Nanobody recognition of a ubiquitin Mut7-C domain-containing protein

The target was a ubiquitin Mut7-C domain-containing protein from unclassified Elusimicrobiota.

Target sequence, possibly a single domain of the protein: MAGAPFQCTVVAHANLRHYLPGAEERTRQAAEGPLTVRALRERLGIPESEVMLSVVDGESVRPDRIIEGDCTVEFFPTLSGG

Starting nanobody, numbered sequentially rather than by an antibody scheme: QVQLQESGGGLVQAGESLRLSCAASGGTSNIFFMGWFRQAPGKEREFVASILVRDGSTYAMDFVKGRFTISRDNSKNTLYLQMNSLKPEDTAVYYCAAFVPRRDSGDLLGRLYWGQGTQVTVSS

Computed backbone of the complex, before any changes:
């Protein structure tokens, strides 16, 4: 099912930024159509075990949430100091 | 539902200290974590430090490690950021954030709330 192309801003908080290009906290990701938050995370190489929250436009979501248009997706790591 | 109010910002000289406060009110019994973020002029907002409410464990970015300490007073529902050895590059609006799940479970479905921010300006 092809939707219209769109752009996501991905924010990888704290230590997750190291998975993004240049270890930048933010990256823009083009999508050719709908994809899950899980698929977006996997595209960026962020391990599932290191993400505590996935937030889309201020609201936390499950990994199978489908993204269908421009948005901001934020990944938060497990925030315990260990 | 949750309201956050930051205070304690101001103008200081490099090397001095400030302590930021964030008072939480409203439906605060269910806060899962709180944290501090900052936005310097012309830059995007970035994560600084966080604390888990249940066990008090903290995390801070390397660029503030050893200088900033996050803490929380559970009885007052107040989050603090002690900022020591301040540098001009610490100049930013500092924001408090809280994550509040809709259900007290492992799903962590909920909402992230933000305060209005408090300005910290560090002159050289």
């Amino acid at each position: 099912m092809a939707g219209a192309p769109f752009q996501c801003t991905v924010v990888a908080h704290a230590n997750l930024r190291h998975y993004l290009p240049g270890a930048e906290e933010r990256t823009r990701q083009a999508a050719e159509g709908p994809l899950t938050v899980r698929a977006l995370r996997e595209r960026l190489g962020i391990p599932e075990s290191e993400v505590m929250l996935s937030v889309v436009d201020g609201e936390s979501v499950r990994p199978d949430r489908i993204i269908e248009g421009d948005c901001t997706v934020e990944f938060f790591p497990t925030l315990s100091g260990g | 539902q949750v309201q956050l109010q930051e205070s304690g910002g101001g103008l200081v000289q490099a090397g001095e200290s400030l302590r930021l406060s964030c008072a939480a009110s409203g439906g605060t019994s269910n806060i899962f974590f709180m944290g501090w973020f900052r936005q310097a002029p012309g830059k995007e907002r970035e994560f600084v430090a966080s604390i888990l409410v249940r066990d008090g464990s903290t995390y801070a970015m390397d660029f503030v490690k050893g200088r900033f300490t996050i803490s929380r007073d559970n009885s007052k529902n107040t989050l603090y950021l002690q900022m020591n050895s301040l540098k001009p590059e610490d100049t930013a609006v500092y924001y408090c954030a809280a994550f509040v799940p809709r259900r007290d479970s492992g799903d962590l479905l909920g909402r992230l709330y933000w305060g209005q921010g408090t300005q910290v300006t560090v002159s050289s």

All structures were computed, and every binding outcome is a prediction drawn from a modelled interface, not a measurement.

Round 1. The substitutions P101A and G106D changed two residues in the binder's CDR3 loop, neither in steady contact with the target. The variant was predicted to bind more strongly and became the working design. The new residues made no steady contact either. Elsewhere, binder F37 lost target F76, and binder R45 came near the like charge of target R26. These contacts did not explain the gain, which may have reflected altered loop flexibility.

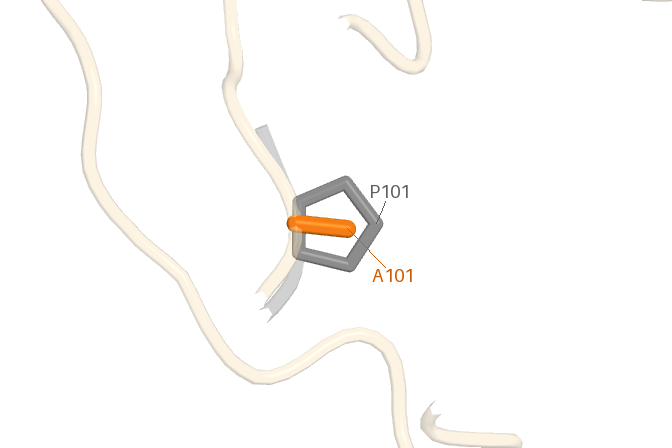
P101A, with no target residue near enough to draw; close-ups show old side chains in gray, new ones in orange and target residues in blue. Throughout, dashed lines are the polar contacts of just the one model drawn; the text counts only contacts that most of the models share.

Round 2. L52F and S57K modified CDR2, where L52 lay against target L79 and S80, and S57 against target S80. Predicted affinity fell sharply, and the pair was dropped. The variant could not be placed reliably on the target. A rigid ring or a long charged side chain may have crowded the target's C-terminal tail.

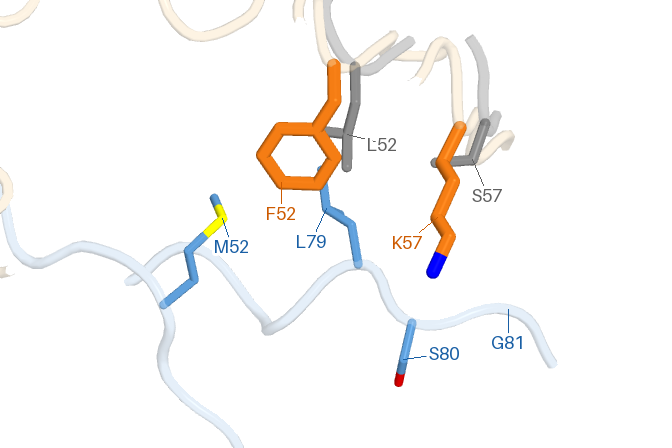
L52F and S57K beside target M52, L79, S80 and G81.

Round 3. F99I and R111K altered CDR3, where F99 rested on target L53 and S60, and R111 on target E59. Per the model, the pair probably lowered affinity greatly, and neither was kept. No dependable binding arrangement emerged. Hydrophobicity and charge were preserved, which suggested that shape or reach mattered at one or both positions.

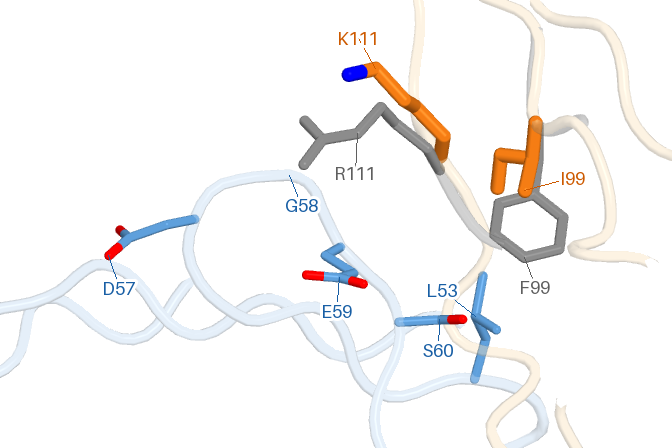
F99I and R111K laid onto the earlier pose, with target L53, G58, E59 and S60.

Round 4. D107Q and L109N were evaluated in CDR3. D107 had formed a salt bridge with target R62, and L109 had leaned on target V61 and R62. The predicted effect on binding was unfavorable, and the working design stood. Binder Q107 still touched target R62 but lacked the charge to pair with it, while binder N109 only grazed target S60. Binder R111 gained contact with target G58. Either substitution could have been responsible.

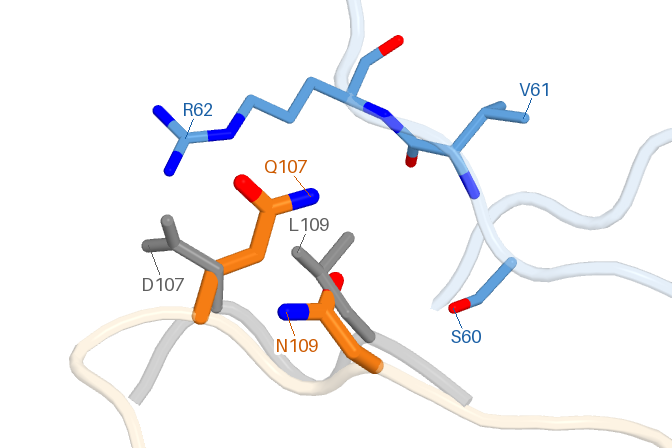
D107Q and L109N beside target S60, V61 and R62.

Round 5. L109N returned with R103S, also in CDR3. L109 had touched target V61 and R62, whereas R103 had no steady partner. The variant was predicted to bind more strongly and became the working design. Binder S103 made no steady contact, N109 brushed target S60, and binder R111 reached target G58. The salt bridge from binder D107 to target R62 vanished here too, so its loss alone could hardly explain round 4. The contrast pointed to a benefit from R103S, a cost from D107Q, or both.

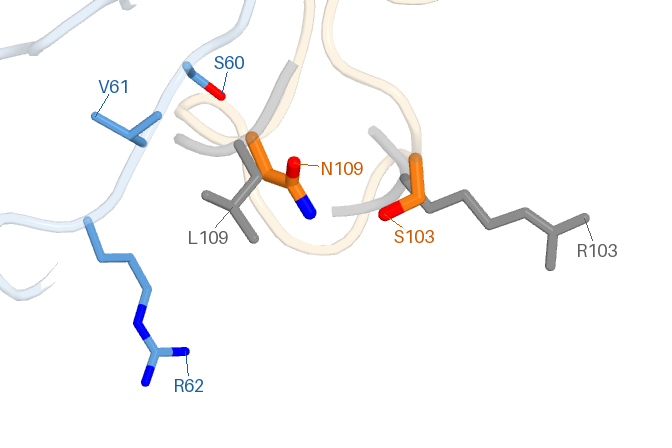
R103S and L109N, with target S60, V61 and R62.

Round 6. L108P and R111K modified CDR3. L108 had nestled against target M52 and L53 and made a backbone hydrogen bond to target S60; R111 had lain along target G58 and E59, forming a salt bridge with the latter. Computed affinity fell steeply, and the pair was discarded. No trustworthy complex resulted. Proline restricts the backbone and lacks an amide hydrogen, so it may have distorted the loop, although lysine could also have contributed.

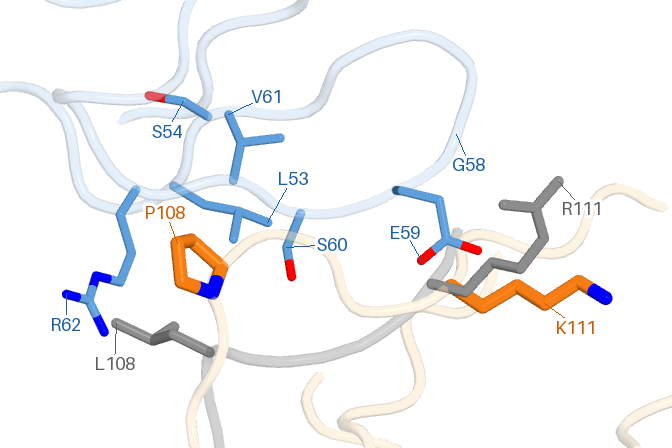
L108P and R111K laid onto the earlier pose, with target L53, G58, E59 and S60 among the residues drawn.

Round 7. F32L in CDR1 was paired with G110W in CDR3. F32 had touched target M52, and G110 had hydrogen-bonded to target S60, backbone to backbone. Per the model, affinity was probably much reduced, and neither substitution was retained. The binder's placement became uncertain. A backbone held so close to the target plausibly left no room for tryptophan, though losing the ring at binder position 32 may also have mattered.

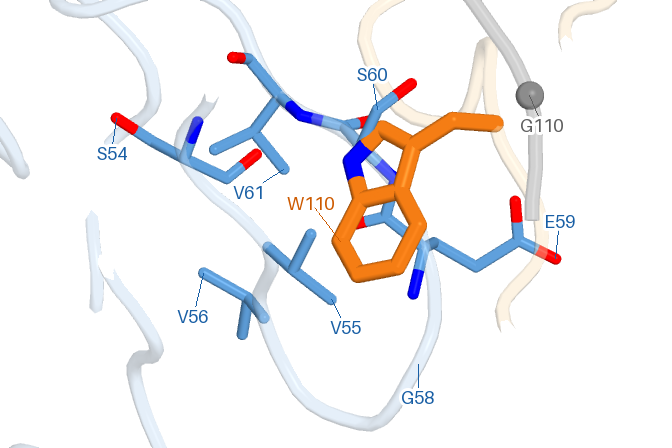
G110W laid onto the earlier pose, near target V55, G58, E59 and S60.

Round 8. Y59R in CDR2 and N109K in CDR3 were evaluated together. Y59 had covered target A14 and L79, and N109 had lightly touched target S60. The prediction was strongly unfavorable, leaving the working design unchanged. The variant found no convincing orientation. Putting a charge beside two nonpolar target residues may have been costly, but the lysine's share was unknown.

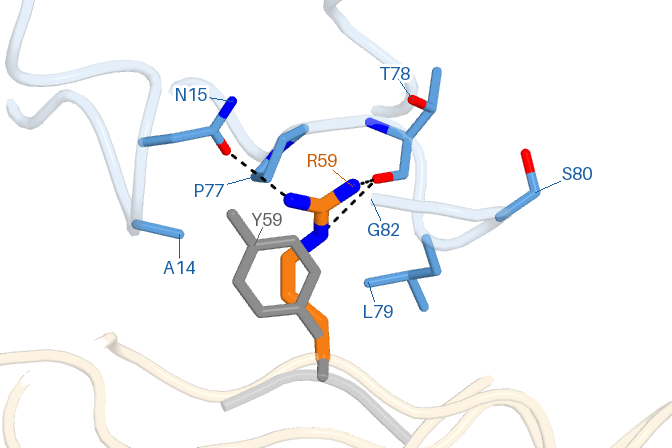
Y59R near target A14, N15, T78 and L79.

Round 9. F33L in CDR1 accompanied R111G in CDR3. F33 had contacted target M52, L53, F76 and L79, while R111 had touched target G58 and paired with target E59. The variant was expected to bind far less strongly and was set aside. Its contacts could not be assigned with confidence. Leucine may have covered the hydrophobic patch poorly, and glycine could not supply the salt bridge.

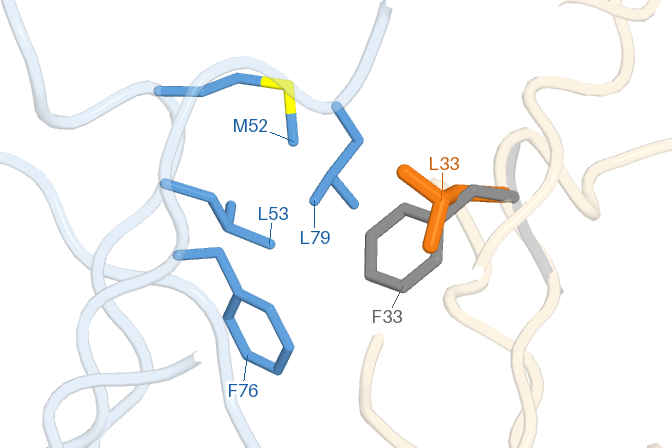
F33L laid onto the earlier pose, with target M52, L53, F76 and L79.

Round 10. S50D modified CDR2 and G110R modified CDR3. S50 had skimmed target L79, and the G110 backbone had bonded to target S60. Modelled affinity dropped greatly, and both were rejected. No reliable pose was obtained. Aspartate may have been poorly solvated beside the target's leucine, and arginine, like tryptophan, may have been too large for the glycine site.

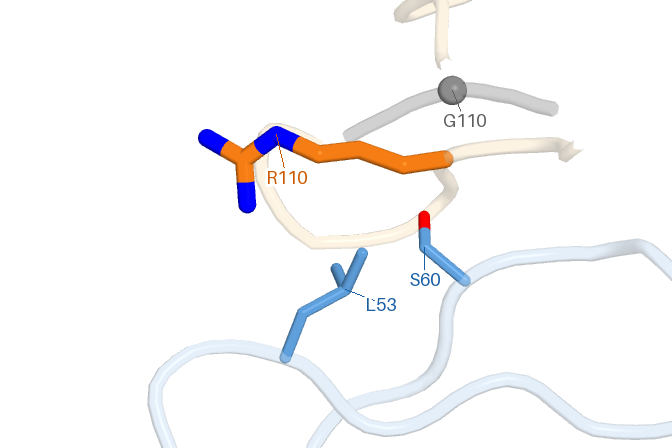
G110R laid onto the earlier pose, with target L53 and S60.

Round 11. F32M in CDR1 and L108S in CDR3 replaced two neighbors of target M52; L108 had also engaged target L53 and S60. The model indicated much lower affinity, so the working design stayed. The binding geometry was left unresolved. Small, polar serine probably could not replace leucine's nonpolar surface, and flexible methionine may have been a poor stand-in for a ring.

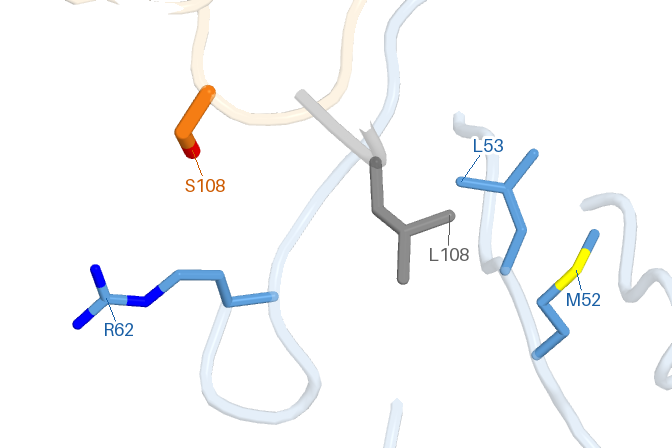
L108S laid onto the earlier pose, with target M52, L53 and R62.

Round 12. S50I and T58V were evaluated in CDR2. Both old residues had made glancing contact with target L79, and T58 also with target G81. The computed verdict was strongly unfavorable, and neither was kept. Binder I50 settled against target L79, V58 had no steady partner, and binder F47 gained target H13. However, the binder's F33, F32 and E46 lost the target's L79, M52 and R17 respectively, the last a salt bridge. Isoleucine may have displaced better contacts, or the threonine hydroxyl may have supported the loop.

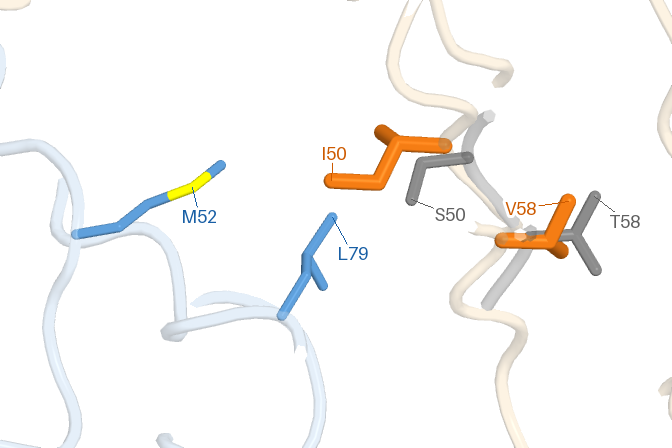
S50I and T58V, with target M52 and L79.

Round 13. Y59E in CDR2 came with R102Q in CDR3. Y59 had rested on target A14 and L79, and R102 had formed a salt bridge with target E59. The variant was predicted to bind far less strongly and was dropped. The new glutamate kept target L79 but not A14, and the glutamine had no steady contact. Binder F33 and F47 lost target L79, and binder E46 lost target R17. These losses apparently outweighed renewed contacts of binder F37 with target F76 and binder D107 with target R62.

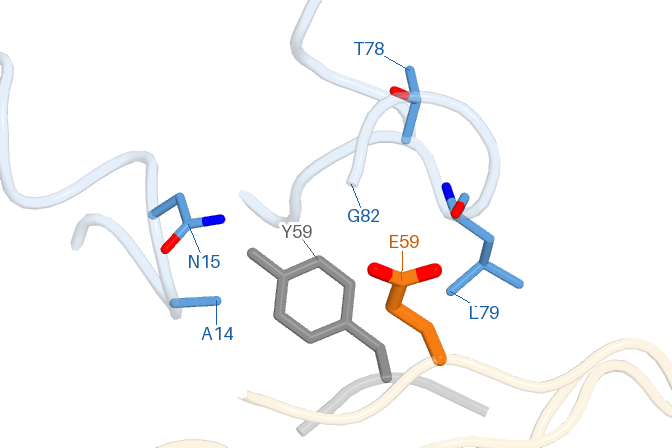
Y59E beside target A14, N15, T78 and L79.

Round 14. S57Q in CDR2 and L108S in CDR3 modified the binder. S57 had touched target S80, and L108 had engaged target M52, L53 and S60. Predicted affinity fell a long way, and the pair was not adopted. The complex could not be modelled with confidence. A second large loss with L108S suggested a need for the leucine, although that substitution was never tested alone.

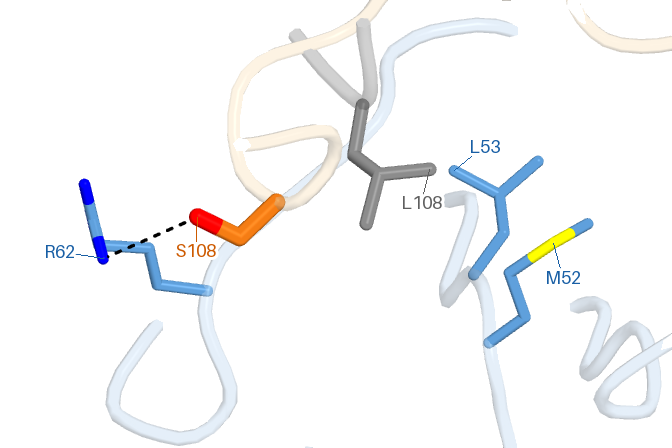
L108S beside target M52, L53 and R62.

Round 15. L52A and T58V altered CDR2, where L52 lay on target L79 and T58 just reached target L79 and G81. Per the model, the pair probably weakened binding greatly, and it was discarded. Neither new residue held a steady contact, and binder F47 and Y59 also lost target L79. Uncovering that leucine likely cost more than a new salt bridge from binder D106 to target R62 returned.

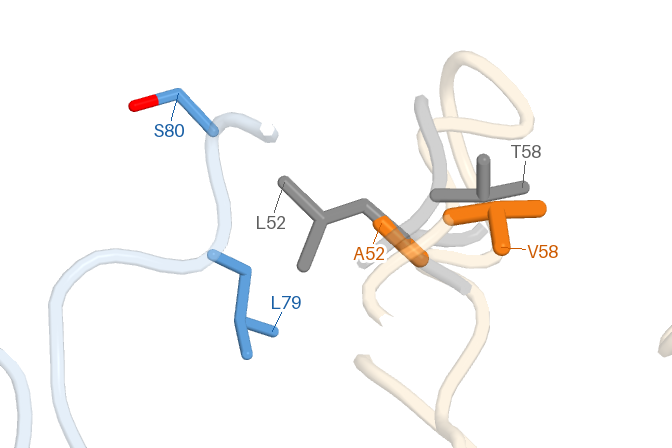
L52A and T58V, with target L79 and S80.

Round 16. F32I in CDR1 and F99I in CDR3 were evaluated together. F32 had met target M52, and F99 had met target L53 and S60. The prediction was strongly unfavorable, and the working design stood. No well-defined binding mode remained. Isoleucine branches close to the backbone and may have failed to reproduce a flat aromatic face at one or both sites.

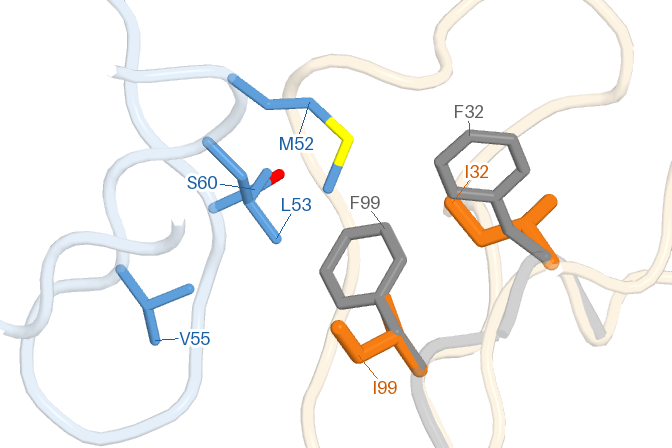
F32I and F99I laid onto the earlier pose, with target M52, L53, V55 and S60.

Round 17. F33L in CDR1 was combined with N109S in CDR3. F33 had spanned target M52, L53, F76 and L79, whereas N109 had only grazed target S60. The variant was expected to bind much more weakly and was rejected. Its position on the target was uncertain. Given the asparagine's marginal contact and the result of round 9, loss of the ring was the likelier, though unproven, cause.

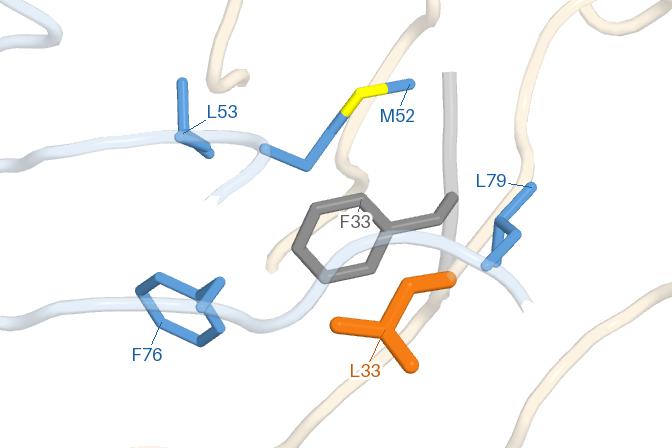
F33L beside target M52, L53, F76 and L79.

Round 18. S57N and Y59K modified CDR2, where S57 touched target S80 and Y59 covered target A14 and L79. Computed affinity fell, and neither was carried forward. Binder N57 kept target S80, while binder K59 kept target L79 and hydrogen-bonded to target N15 but lost A14. Binder R45 also lost its backbone hydrogen bond to target R26. The new polar contact seemingly did not repay these losses.

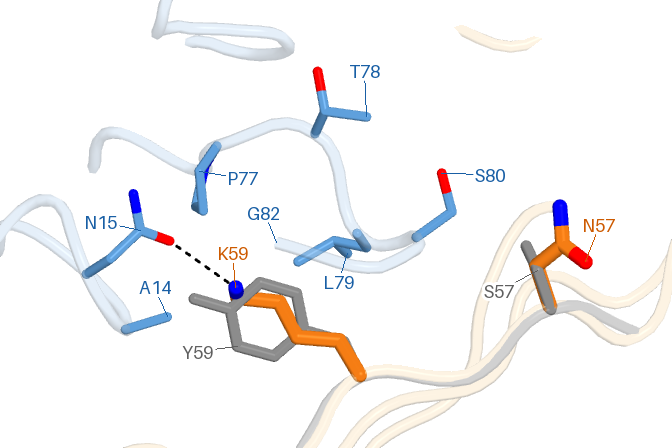
S57N and Y59K near target A14, N15, L79 and S80.

The best design came from round 5 and carried P101A, R103S, G106D and L109N. It was predicted to bind far better than the starting nanobody, with a confidently modelled interface.

Final sequence: QVQLQESGGGLVQAGESLRLSCAASGGTSNIFFMGWFRQAPGKEREFVASILVRDGSTYAMDFVKGRFTISRDNSKNTLYLQMNSLKPEDTAVYYCAAFVARSDSDDLNGRLYWGQGTQVTVSS

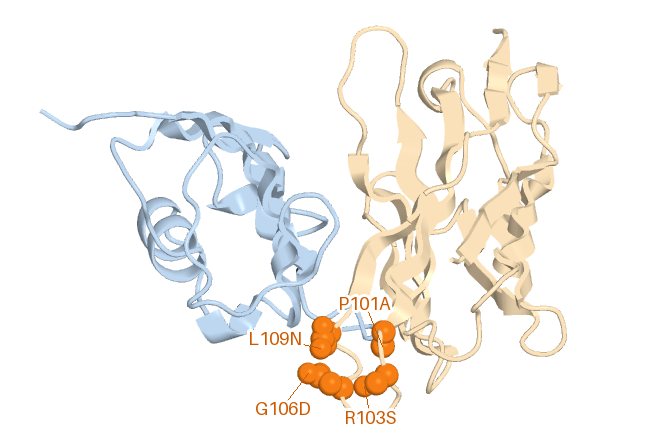
The whole final complex, with the target in pale blue, the binder in pale orange and side chains that differ from the start as orange spheres.

The predictions favored a binder that covered the target's M52, L53, F76 and L79 with aromatic rings at binder positions 32, 33 and 99 and leucines at 52 and 108. They also favored binder Y59 across target A14 and L79, glycine at binder position 110 for backbone pairing with target S60, and binder arginines 102 and 111 beside target E59. Among positions never varied, binder L112 met target G58 and F76, and framework residues, including F37, R45, E46 and F47, engaged the target's H13, A14, R17, E25 and R26.

Predicted gains came from CDR3 positions left with little or no direct contact, where small or polar side chains were accepted. The predictions disfavored trimming the large hydrophobic residues named above, and they disfavored proline or serine at binder position 108, bulk at 110, charge at 59, and the replacements tried for S50, S57 and T58. Because substitutions always came in pairs, each single-position preference remained an inference.